The target was the MarR regulatory protein of Mycolicibacterium brisbanense.

Target sequence: MGASVEVVGPLLDYLARRLRAELEAELMPLGLKARHMIALTVLREFGERGQSDLGHALGVDATTTVALLNDLESLRLVERRHSPQDRRRHTVVITAAERRLQDCEAIVASLECRMFDIDTGQRSQLRALSVQCAAGAADGPQAPMVTPLAGTPN

Starting nanobody, numbered sequentially like the target: QVQLQESGGGLVQAGGSLRLSCAASGNIFSILNSGWYRQAPGKERELVAGITYQGIAEYADSVKGRFTISRDNAKNTVYLQMNSLKPEDTAVYYCAVSESGFPFFRLAWSYWGQGTQVTVSS

Predicted starting complex, target first:
């Protein structure tokens, strides 16, 4: 074994890629992607909003937003309506999505337990160190964004 | 461990303004999502505003246009500017932080402040 610094970057990269892959695989039978989960969660927690506002919240462009909403409408989880104030805009309203969100939340919880089979103290330590490292990296003007796992494009 | 401390609450007349502050013990708001909840007597706690670590803000319909969430990463502080206050806004306001990769999931709010009272008289 080398006597230099013990690197963690490749392990973290492996874990992140594995989490993304497993989440997407488990969401596939529900007909959902991670970005669908985030969109539905925003709508459940904050109510209806403009289509462009939803796209902004997801960090995606207008074309991707339309494609995502087409998927959610085909699953009958949202509706798009013309805004009363501006008929060129659409308002997105969540409909019958509670069971789908519960299934997604269960998937996330299950993945957390399987991927990080460590005790509460170890989990707390890992979390604290991860926050510390991420905060240091975010201080620069061009610092990489810490992207939520559900919002990361493939 | 993350500690959150709210301040800026108080008594104000209807139509008035208040600015709530949430100071964190660590350098966290650039990497974690945060939000403001409120709880009126006899009611369930409700999320009124959230801000993602990217700086994207979301608001409940009941406060949209009147409240503004913002943050100052250098000061480790998240703010809630509350304008045009109504008696219905009377509540204890709590700052919360999410460590989840999924913003605003209810299961993901890991840290909470002690709350600050806002009272809006008619």
């Amino acid at each position: 074994m080398g006597a230099s610094v013990e690197v963690v970057g490749p392990l973290l990269d492996y874990l992140a890629r594995r989490l993304r892959a497993e989440l997407e695989a488990e969401l596939m039978p529900l007909g959902l992607k991670a970005r669908h989960m985030i969109a539905l969660t925003v709508l459940r927690e904050f109510g209806e909003r403009g289509q462009s506002d939803l796209g902004h919240a997801l960090g995606v462009d207008a074309t991707t937003t339309v494609a995502l909403l087409n998927d959610l409408e085909s699953l009958r989880l949202v509706e798009r309506r013309h805004s009363p104030q501006d008929r060129r805009r659409h308002t997105v309203v969540i409909t019958a999505a509670e069971r789908r969100l519960q299934d997604c939340e269960a998937i996330v919880a299950s993945l957390e337990c399987r991927m990080f089979d460590i005790d509460t103290g170890q989990r707390s330590q890992l979390r604290a160190l991860s926050v510390q490292c991420a905060a240091g990296a975010a201080d620069g003007p061009q610092a990489p964004m810490v992207t939520p796992l559900a919002g990361t494009p493939n | 461990q993350v500690q959150l401390q709210e301040s800026g609450g108080g008594l104000v007349q209807a139509g008035g303004s208040l600015r709530l502050s949430c100071a964190a013990s660590g350098n966290i708001f650039s990497i974690l999502n945060s939000g403001w909840y409120r709880q009126a007597p006899g009611k369930e706690r409700e999320l009124v505003a959230g801000i993602t670590y990217q700086g994207i803000a979301e608001y409940a319909d009941s406060v949209k246009g009147r409240f503004t969430i913002s943050r100052d990463n250098a000061k480790n502080t998240v703010y809630l500017q509350m304008n045009s206050l109504k008696p219905e806004d009377t509540a204890v306001y709590y700052c919360a932080v999410s460590e989840s990769g999924f913003p605003f999931f209810r299961l993901a709010w890991s840290y909470w402040g002690q709350g600050t009272q806002v009272t809006v008289s008619s």

All structures and effects on binding were computed from models of the interface, and none was measured.

Round 1 made E58L in CDR2, where the glutamate lay against target F46 and formed a salt bridge with target R49. The variant was predicted to bind far more strongly than the starting design and became the parent. The leucine kept target F46 and added A57, suggesting that covering this nonpolar patch was worth more than the charge pair.

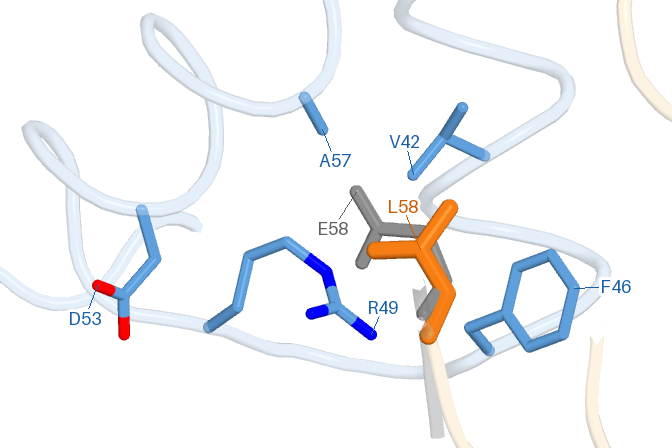
E58L with target V42, F46, R49, D53 and A57, showing the old side chain in gray, the new in orange and target residues in blue. In every panel, a dashed line is a polar contact in that particular model; the discussion ignores those that don't recur across predictions.

Round 2 combined Q54R in CDR2 with E99W and Y111I in CDR3. Q54 had no stable contact, E99 grazed target R127, and Y111 rested on that arginine. The substitutions left the nanobody a stronger predicted binder and were kept. W99 covered target A134 and A135, I111 met target V131, and R54 only brushed target G59 and V146. Burying these small hydrophobic helix residues plausibly helped, although no substitution was isolated in this round.

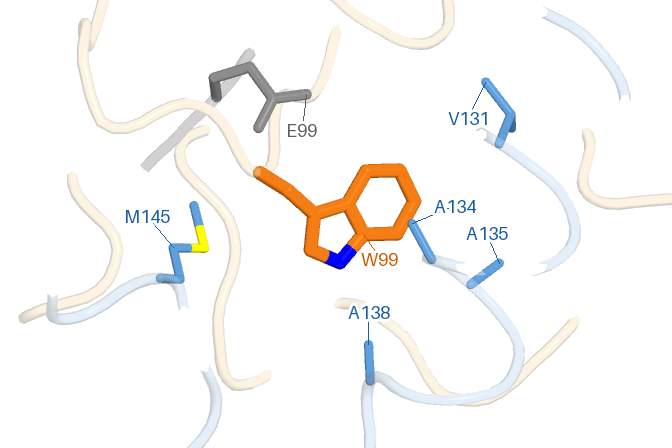
E99W with target V131, A134, A135, A138 and M145.

Round 3 introduced G50I and R54T in CDR2 and P103S in CDR3. G50 had marginal contact with target F46, as did R54 with target G59 and V146, while P103 sat against target I38. The modelled interface was plausibly much less stable, and the parent was retained. I50 reached target F46, but T54 and S103 found no steady partners. The binder shifted, separating W99 from target A135 and F102 from target M37, perhaps because of added bulk or altered loop geometry.

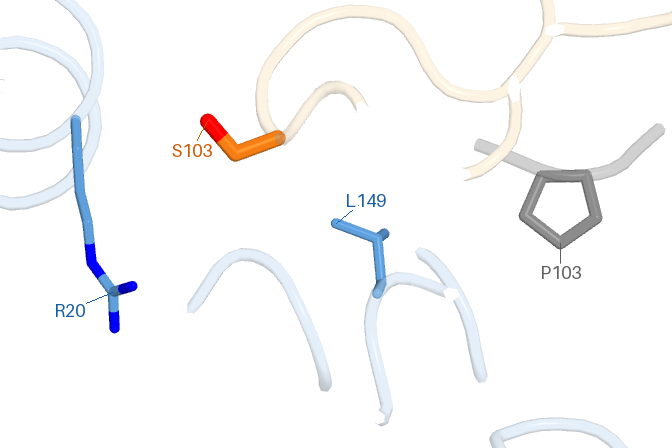
P103S with target R20 and L149.

Round 4 tested F105V alone in CDR3, where the phenylalanine contacted target M37, E105 and V108. The substitution greatly weakened predicted affinity and was dropped. Valine only grazed target M37 and T41, while binder W99 lost target A135 and binder L107 lost target E105. The short, branched side chain probably could not span the space between helices that the ring had filled.

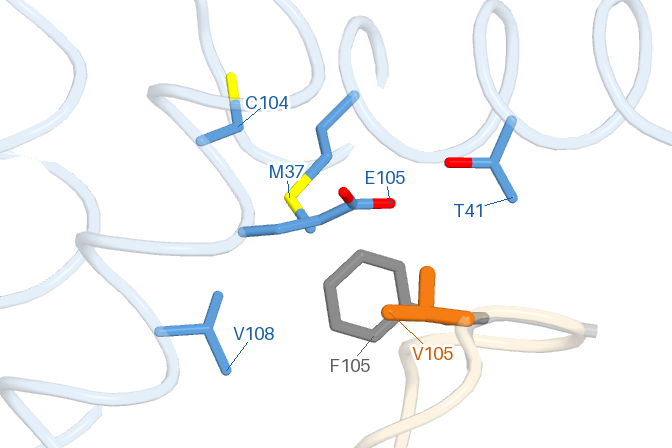
F105V with target M37, T41, C104, E105 and V108.

Round 5 made N33V in CDR1, L58W in CDR2 and W99D in CDR3. N33 had no lasting contact, L58 touched target F46 and A57, and W99 covered target A134 and A135. Predicted affinity fell sharply, so the parent stayed. The variant could not be placed reliably on the target. A carboxylate facing alanines, or an oversized ring at position 58, could have been responsible.

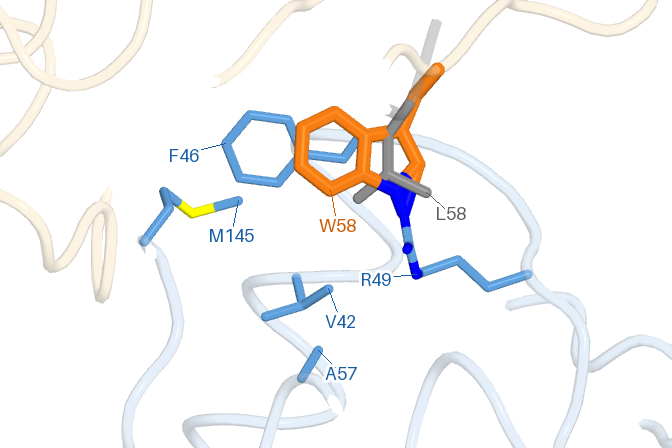
L58W with target V42, F46, R49, A57 and M145.

Round 6 combined Y59D in CDR2 with G101S and R106Y in CDR3. Y59 brushed target F46, and G101 lightly touched target I38 and T147 to L149. R106 formed a salt bridge with target E45 but lay near the like-charged target R44. Carrying these substitutions, the binder was severely impaired in predicted binding and was set aside. In a shifted pose, D59 made a backbone hydrogen bond to target R49, S101 met target E112, and Y106 skimmed target T41 and V42. The new contacts apparently did not offset the loss of the salt bridge and of other packing.

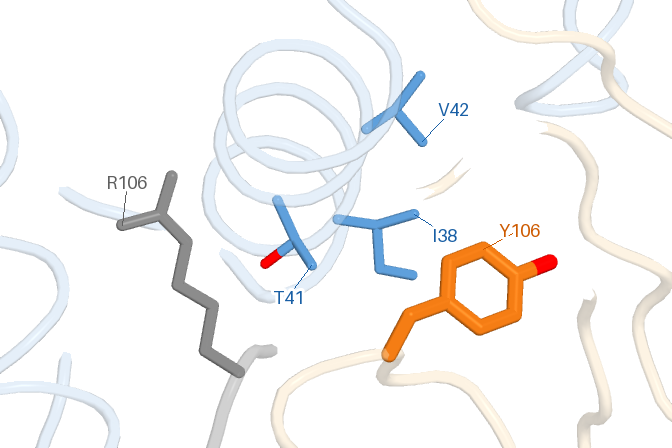
R106Y with target I38, T41 and V42.

Round 7 introduced I31A in CDR1 with F105I and I111M in CDR3. I31 contacted target A138 and A143, F105 target M37, E105 and V108, and I111 target V131. The variant was predicted to bind far less strongly than the parent and was discarded. A31 lost its contacts, I105 settled on target T41, and M111 only grazed target R127 and V131. All three remained nonpolar, suggesting that reach and shape mattered as well as hydrophobicity.

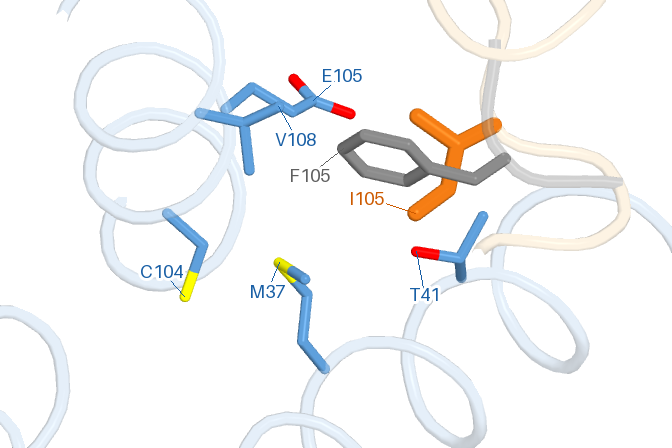
F105I with target M37, T41, C104, E105 and V108.

Round 8 made I28L, R54A and P103R, one in each CDR. I28 lay against target A135, R54 brushed target G59 and V146, and P103 rested on target I38. These left the nanobody a much weaker predicted binder and were not kept. No dependable binding geometry emerged. A long, charged arginine may have suited the site beside target I38 poorly, but its effect was not separated from the others.

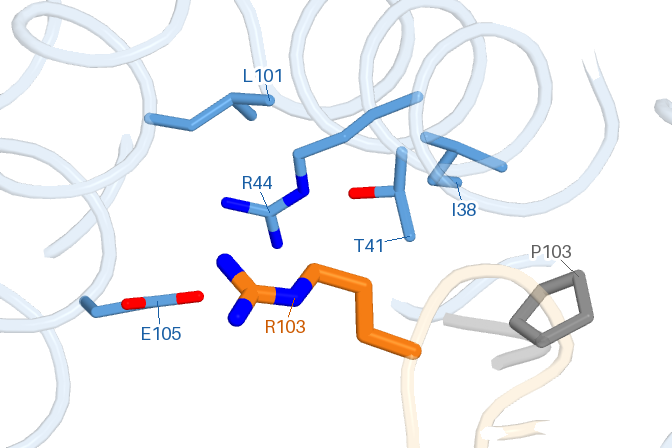
P103R, overlaid on the parent's pose, with target I38, T41, R44, L101 and E105.

Round 9 combined F29S in CDR1 with F102W and P103G in CDR3. F29 had no steady partner, F102 sat among target L23, A34, M37, I38 and L149, and P103 touched target I38. The modelled interface was plausibly more stable, and this variant became the parent. W102 contacted target L23, M37, V108 and L149, while S29 and G103 just reached target A138 and I38, respectively. Binder F105 gained target C104 and binder R106 gained target E105, although some CDR1 packing was lost. A flexible glycine may have helped the larger ring settle into the hydrophobic pocket, but the gain belongs to the set.

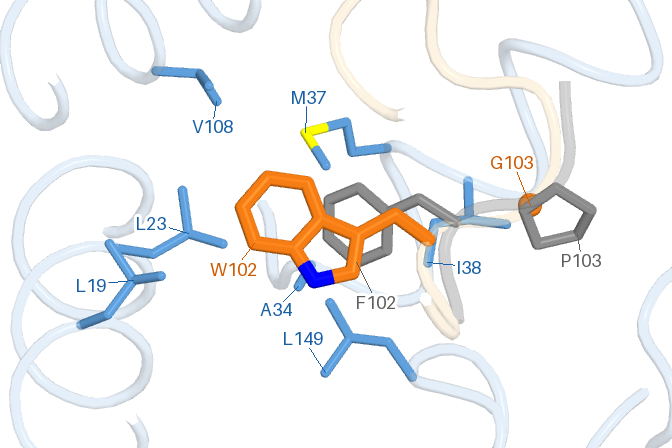
F102W and P103G with target L19, L23, A34, M37, I38, V108 and L149.

Round 10 introduced I56L in CDR2 with W102M and F105V in CDR3. I56 touched target A57, W102 occupied the pocket just described, and F105 contacted target M37, C104, E105 and V108. The combination weakened predicted affinity and was dropped. L56 added target H56, but M102 kept only target M37 and V105 lay on target T41. Binder R106 also lost its salt bridge to target E105. Removing both rings probably left the hydrophobic site underfilled.

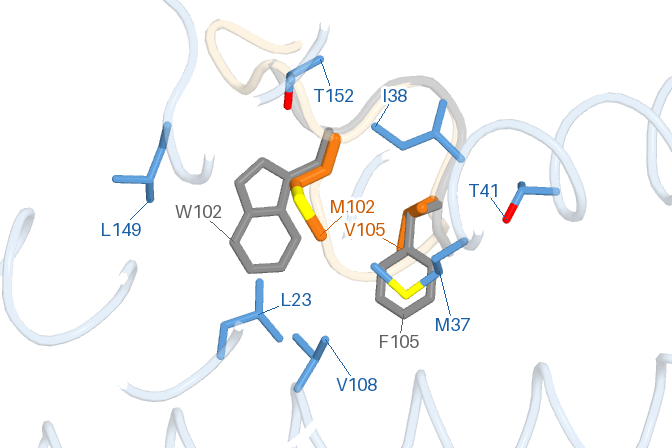
W102M and F105V with target L23, M37, I38, T41, V108 and L149.

Round 11 made N27V and S30V in CDR1 and L58F in CDR2. N27 skimmed target A135 and A138, S30 rested on target A138, and L58 contacted target F46 and A57. Predicted affinity fell, and the parent was retained. V27 packed against target A135 and F58 added target V42 and R49, whereas V30 lost its contact and binder W99 lost target V131. With gains alongside losses, the contacts did not clearly explain the decline.

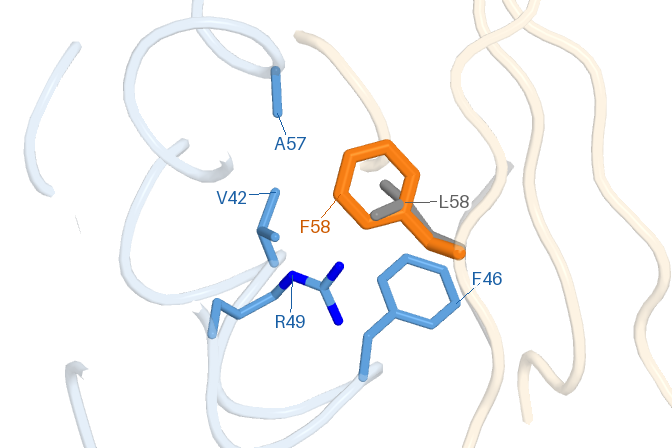
L58F with target V42, F46, R49 and A57.

Round 12 combined Y53D and Y59F in CDR2 with F105D in CDR3. Y53 lay on target P148, Y59 grazed target F46, and F105 bridged target M37 and the helix bearing C104, E105 and V108. With these substitutions the binder was impaired in predicted binding and was not carried forward. The pose moved, D53 had no stable partner, and F59 still grazed target F46. D105 gained a hydrogen bond to target T41 and a salt bridge to target R44, but sat near target E105. Charge repulsion and lost aromatic packing may have outweighed those polar gains.

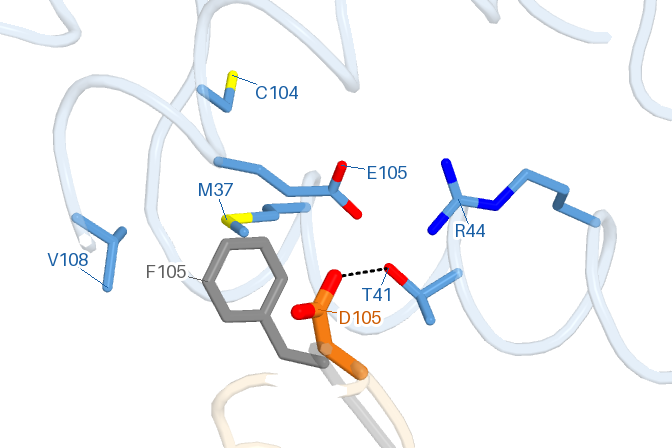
F105D with target M37, T41, R44, C104, E105 and V108.

Round 13 introduced G101L, F104Y and F105W, all in CDR3. G101 shared a main-chain hydrogen bond with target L149, F104 lay against target F46, and F105 contacted target M37, C104, E105 and V108. The variant was expected to bind far less strongly than the parent and was discarded. Its placement was too uncertain to assign contacts. Every substitution added bulk, so the loop may no longer have fitted.

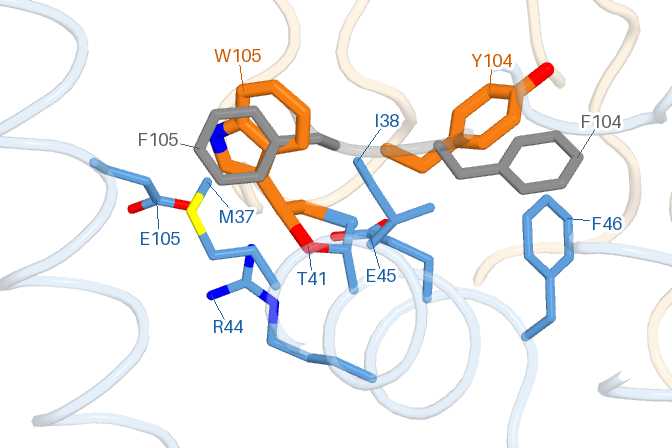
F105W and F104Y with target M37, I38, T41, R44, E45, F46 and E105.

Round 14 made S30G in CDR1 with W99V and I111Y in CDR3. S30 touched target A138, W99 spanned target V131, A134 and A135, and I111 met target V131. The changes left the nanobody a weaker predicted binder and were not kept. G30 formed a main-chain hydrogen bond with target A135 and Y111 retained target V131, but V99 fell short of target A135 and binder V2 lost target V131. Reduced coverage of this helix was a plausible cause.

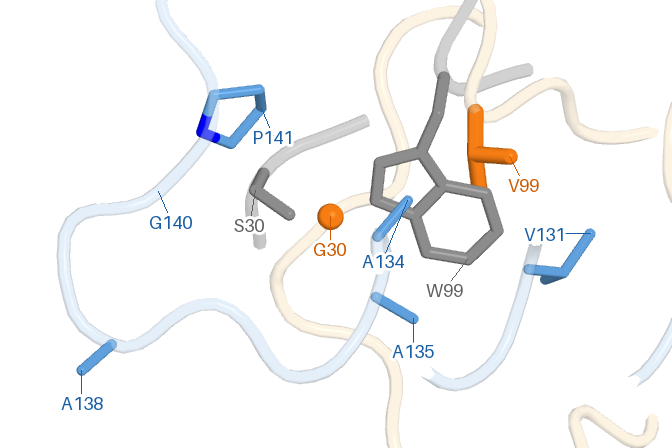
W99V and S30G with target V131, A134, A135, A138, G140 and P141.

Round 15 tested W99E alone, replacing the CDR3 ring over target V131, A134 and A135 with the original glutamate. The modelled interface was plausibly far less stable, and the parent stayed. No reliable pose was found, probably because a charged side chain could not replace a broad ring on this nonpolar surface. The starting design had docked with E99, so the dependence on tryptophan may have grown as other positions changed.

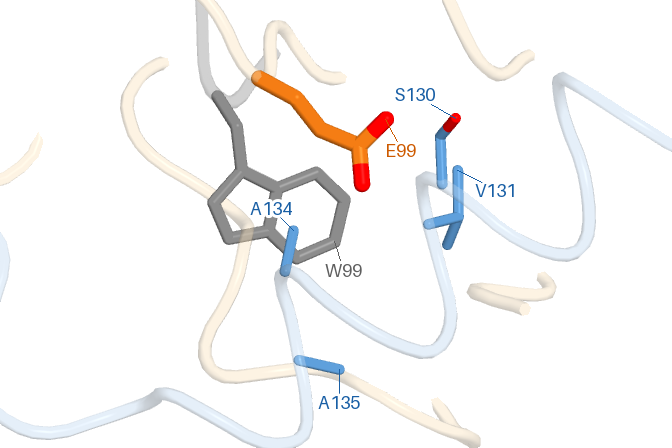
W99E, overlaid on the parent's pose, with target S130, V131, A134 and A135.

Round 16 combined S29E, L58F and F105R, one in each CDR. S29 brushed target A138, L58 contacted target F46 and A57, and F105 lay among target M37, C104, E105 and V108. The set greatly weakened predicted affinity and was dropped. The complex had no well-defined arrangement. Burying arginine in the phenylalanine's largely nonpolar site may have been costly despite the nearby target E105, though the other substitutions could have contributed.

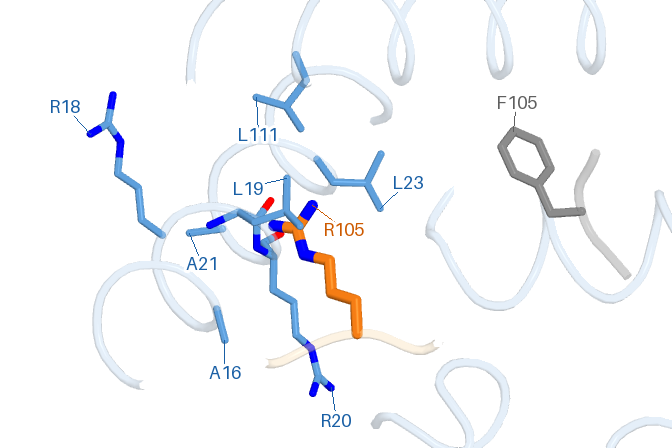
F105R, overlaid on the parent's pose, with target A16, R18, L19, R20, A21, L23 and L111.

Round 17 introduced L32M in CDR1 with G101I and F104Y in CDR3. L32 skimmed target V146, G101 was hydrogen-bonded to the backbone of target L149, and F104 rested on target F46. Predicted affinity fell steeply, and the parent was retained. New contacts could not be assigned with confidence. A branched residue at position 101 may have obstructed the close backbone approach, or the tyrosine hydroxyl may have been poorly accommodated.

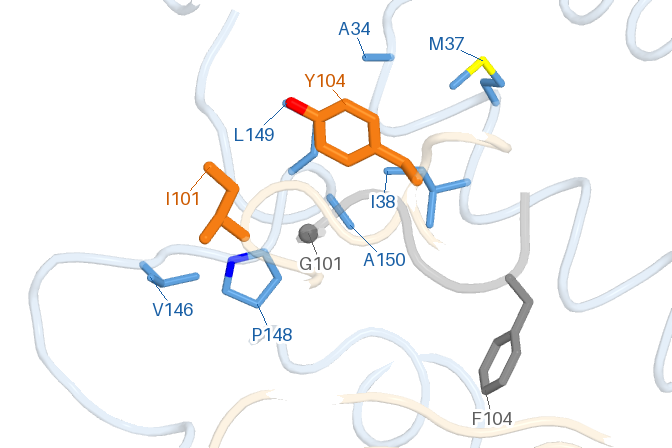
F104Y and G101I, overlaid on the parent's pose, with target A34, M37, I38, V146, P148, L149 and A150.

Round 18 made G103N, F104Y and F105S in CDR3. G103 grazed target I38, F104 touched target F46, and F105 contacted target M37, C104, E105 and V108. Carrying these, the binder was severely impaired in predicted binding relative to the parent and was set aside. It adopted no trustworthy pose. Making this stretch more polar while removing a ring probably undermined its hydrophobic packing.

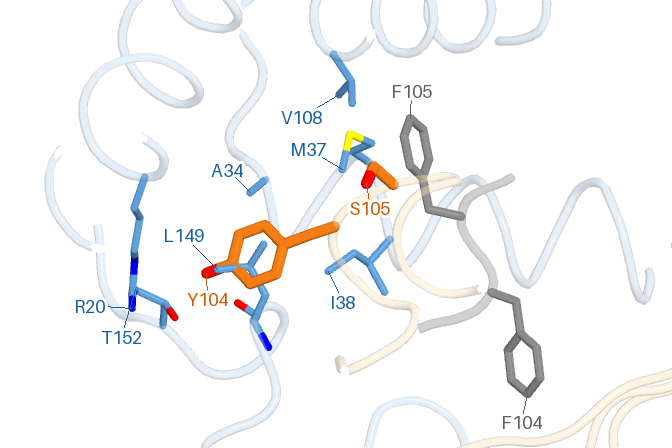
F104Y and F105S, overlaid on the parent's pose, with target R20, A34, M37, I38, V108, L149 and T152.

The best design came from round 9 and carried F29S, Q54R, E58L, E99W, F102W, P103G and Y111I. It had a confidently modelled interface and was predicted to bind far more strongly than the starting nanobody.

Final sequence: QVQLQESGGGLVQAGGSLRLSCAASGNISSILNSGWYRQAPGKERELVAGITYRGIALYADSVKGRFTISRDNAKNTVYLQMNSLKPEDTAVYYCAVSWSGWGFFRLAWSIWGQGTQVTVSS

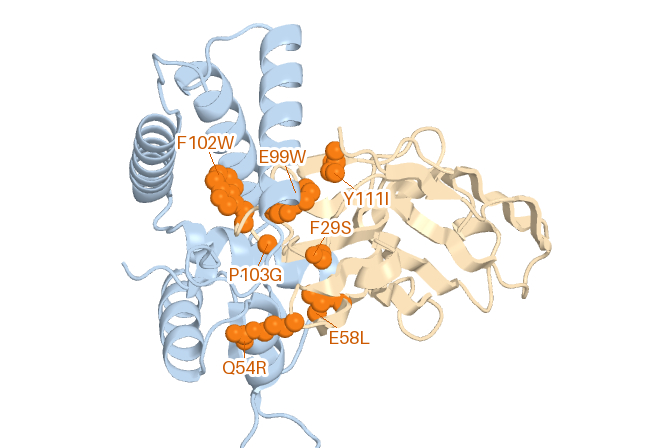
The final complex, with the target pale blue, the binder pale orange and side chains that differ from the start as orange spheres.

Overall, the predictions favored a binder that covered the target's nonpolar patches with hydrophobic side chains of suitable size. Single substitutions gave the clearest support for leucine at binder position 58 against target F46 and A57, tryptophan at 99 across target V131, A134 and A135, and phenylalanine at 105 between target M37 and V108. Combined substitutions also pointed, less certainly, to binder W102 in the pocket around target L23 and M37, glycines on either side of it, F104 against target F46 and I111 against target V131. Polar contacts accompanied this core, including a salt bridge from binder R106 to target E105 and a main-chain hydrogen bond from binder G101 to target L149.

The predictions disfavored glutamate at binder position 58, acidic residues at 99 and every variant that replaced F105, whether with an aliphatic, polar, charged or larger aromatic residue. Aromatic residues at 58, any side chain at 101 and tyrosine at 104 also appeared only in variants predicted to bind more weakly, although always alongside other substitutions.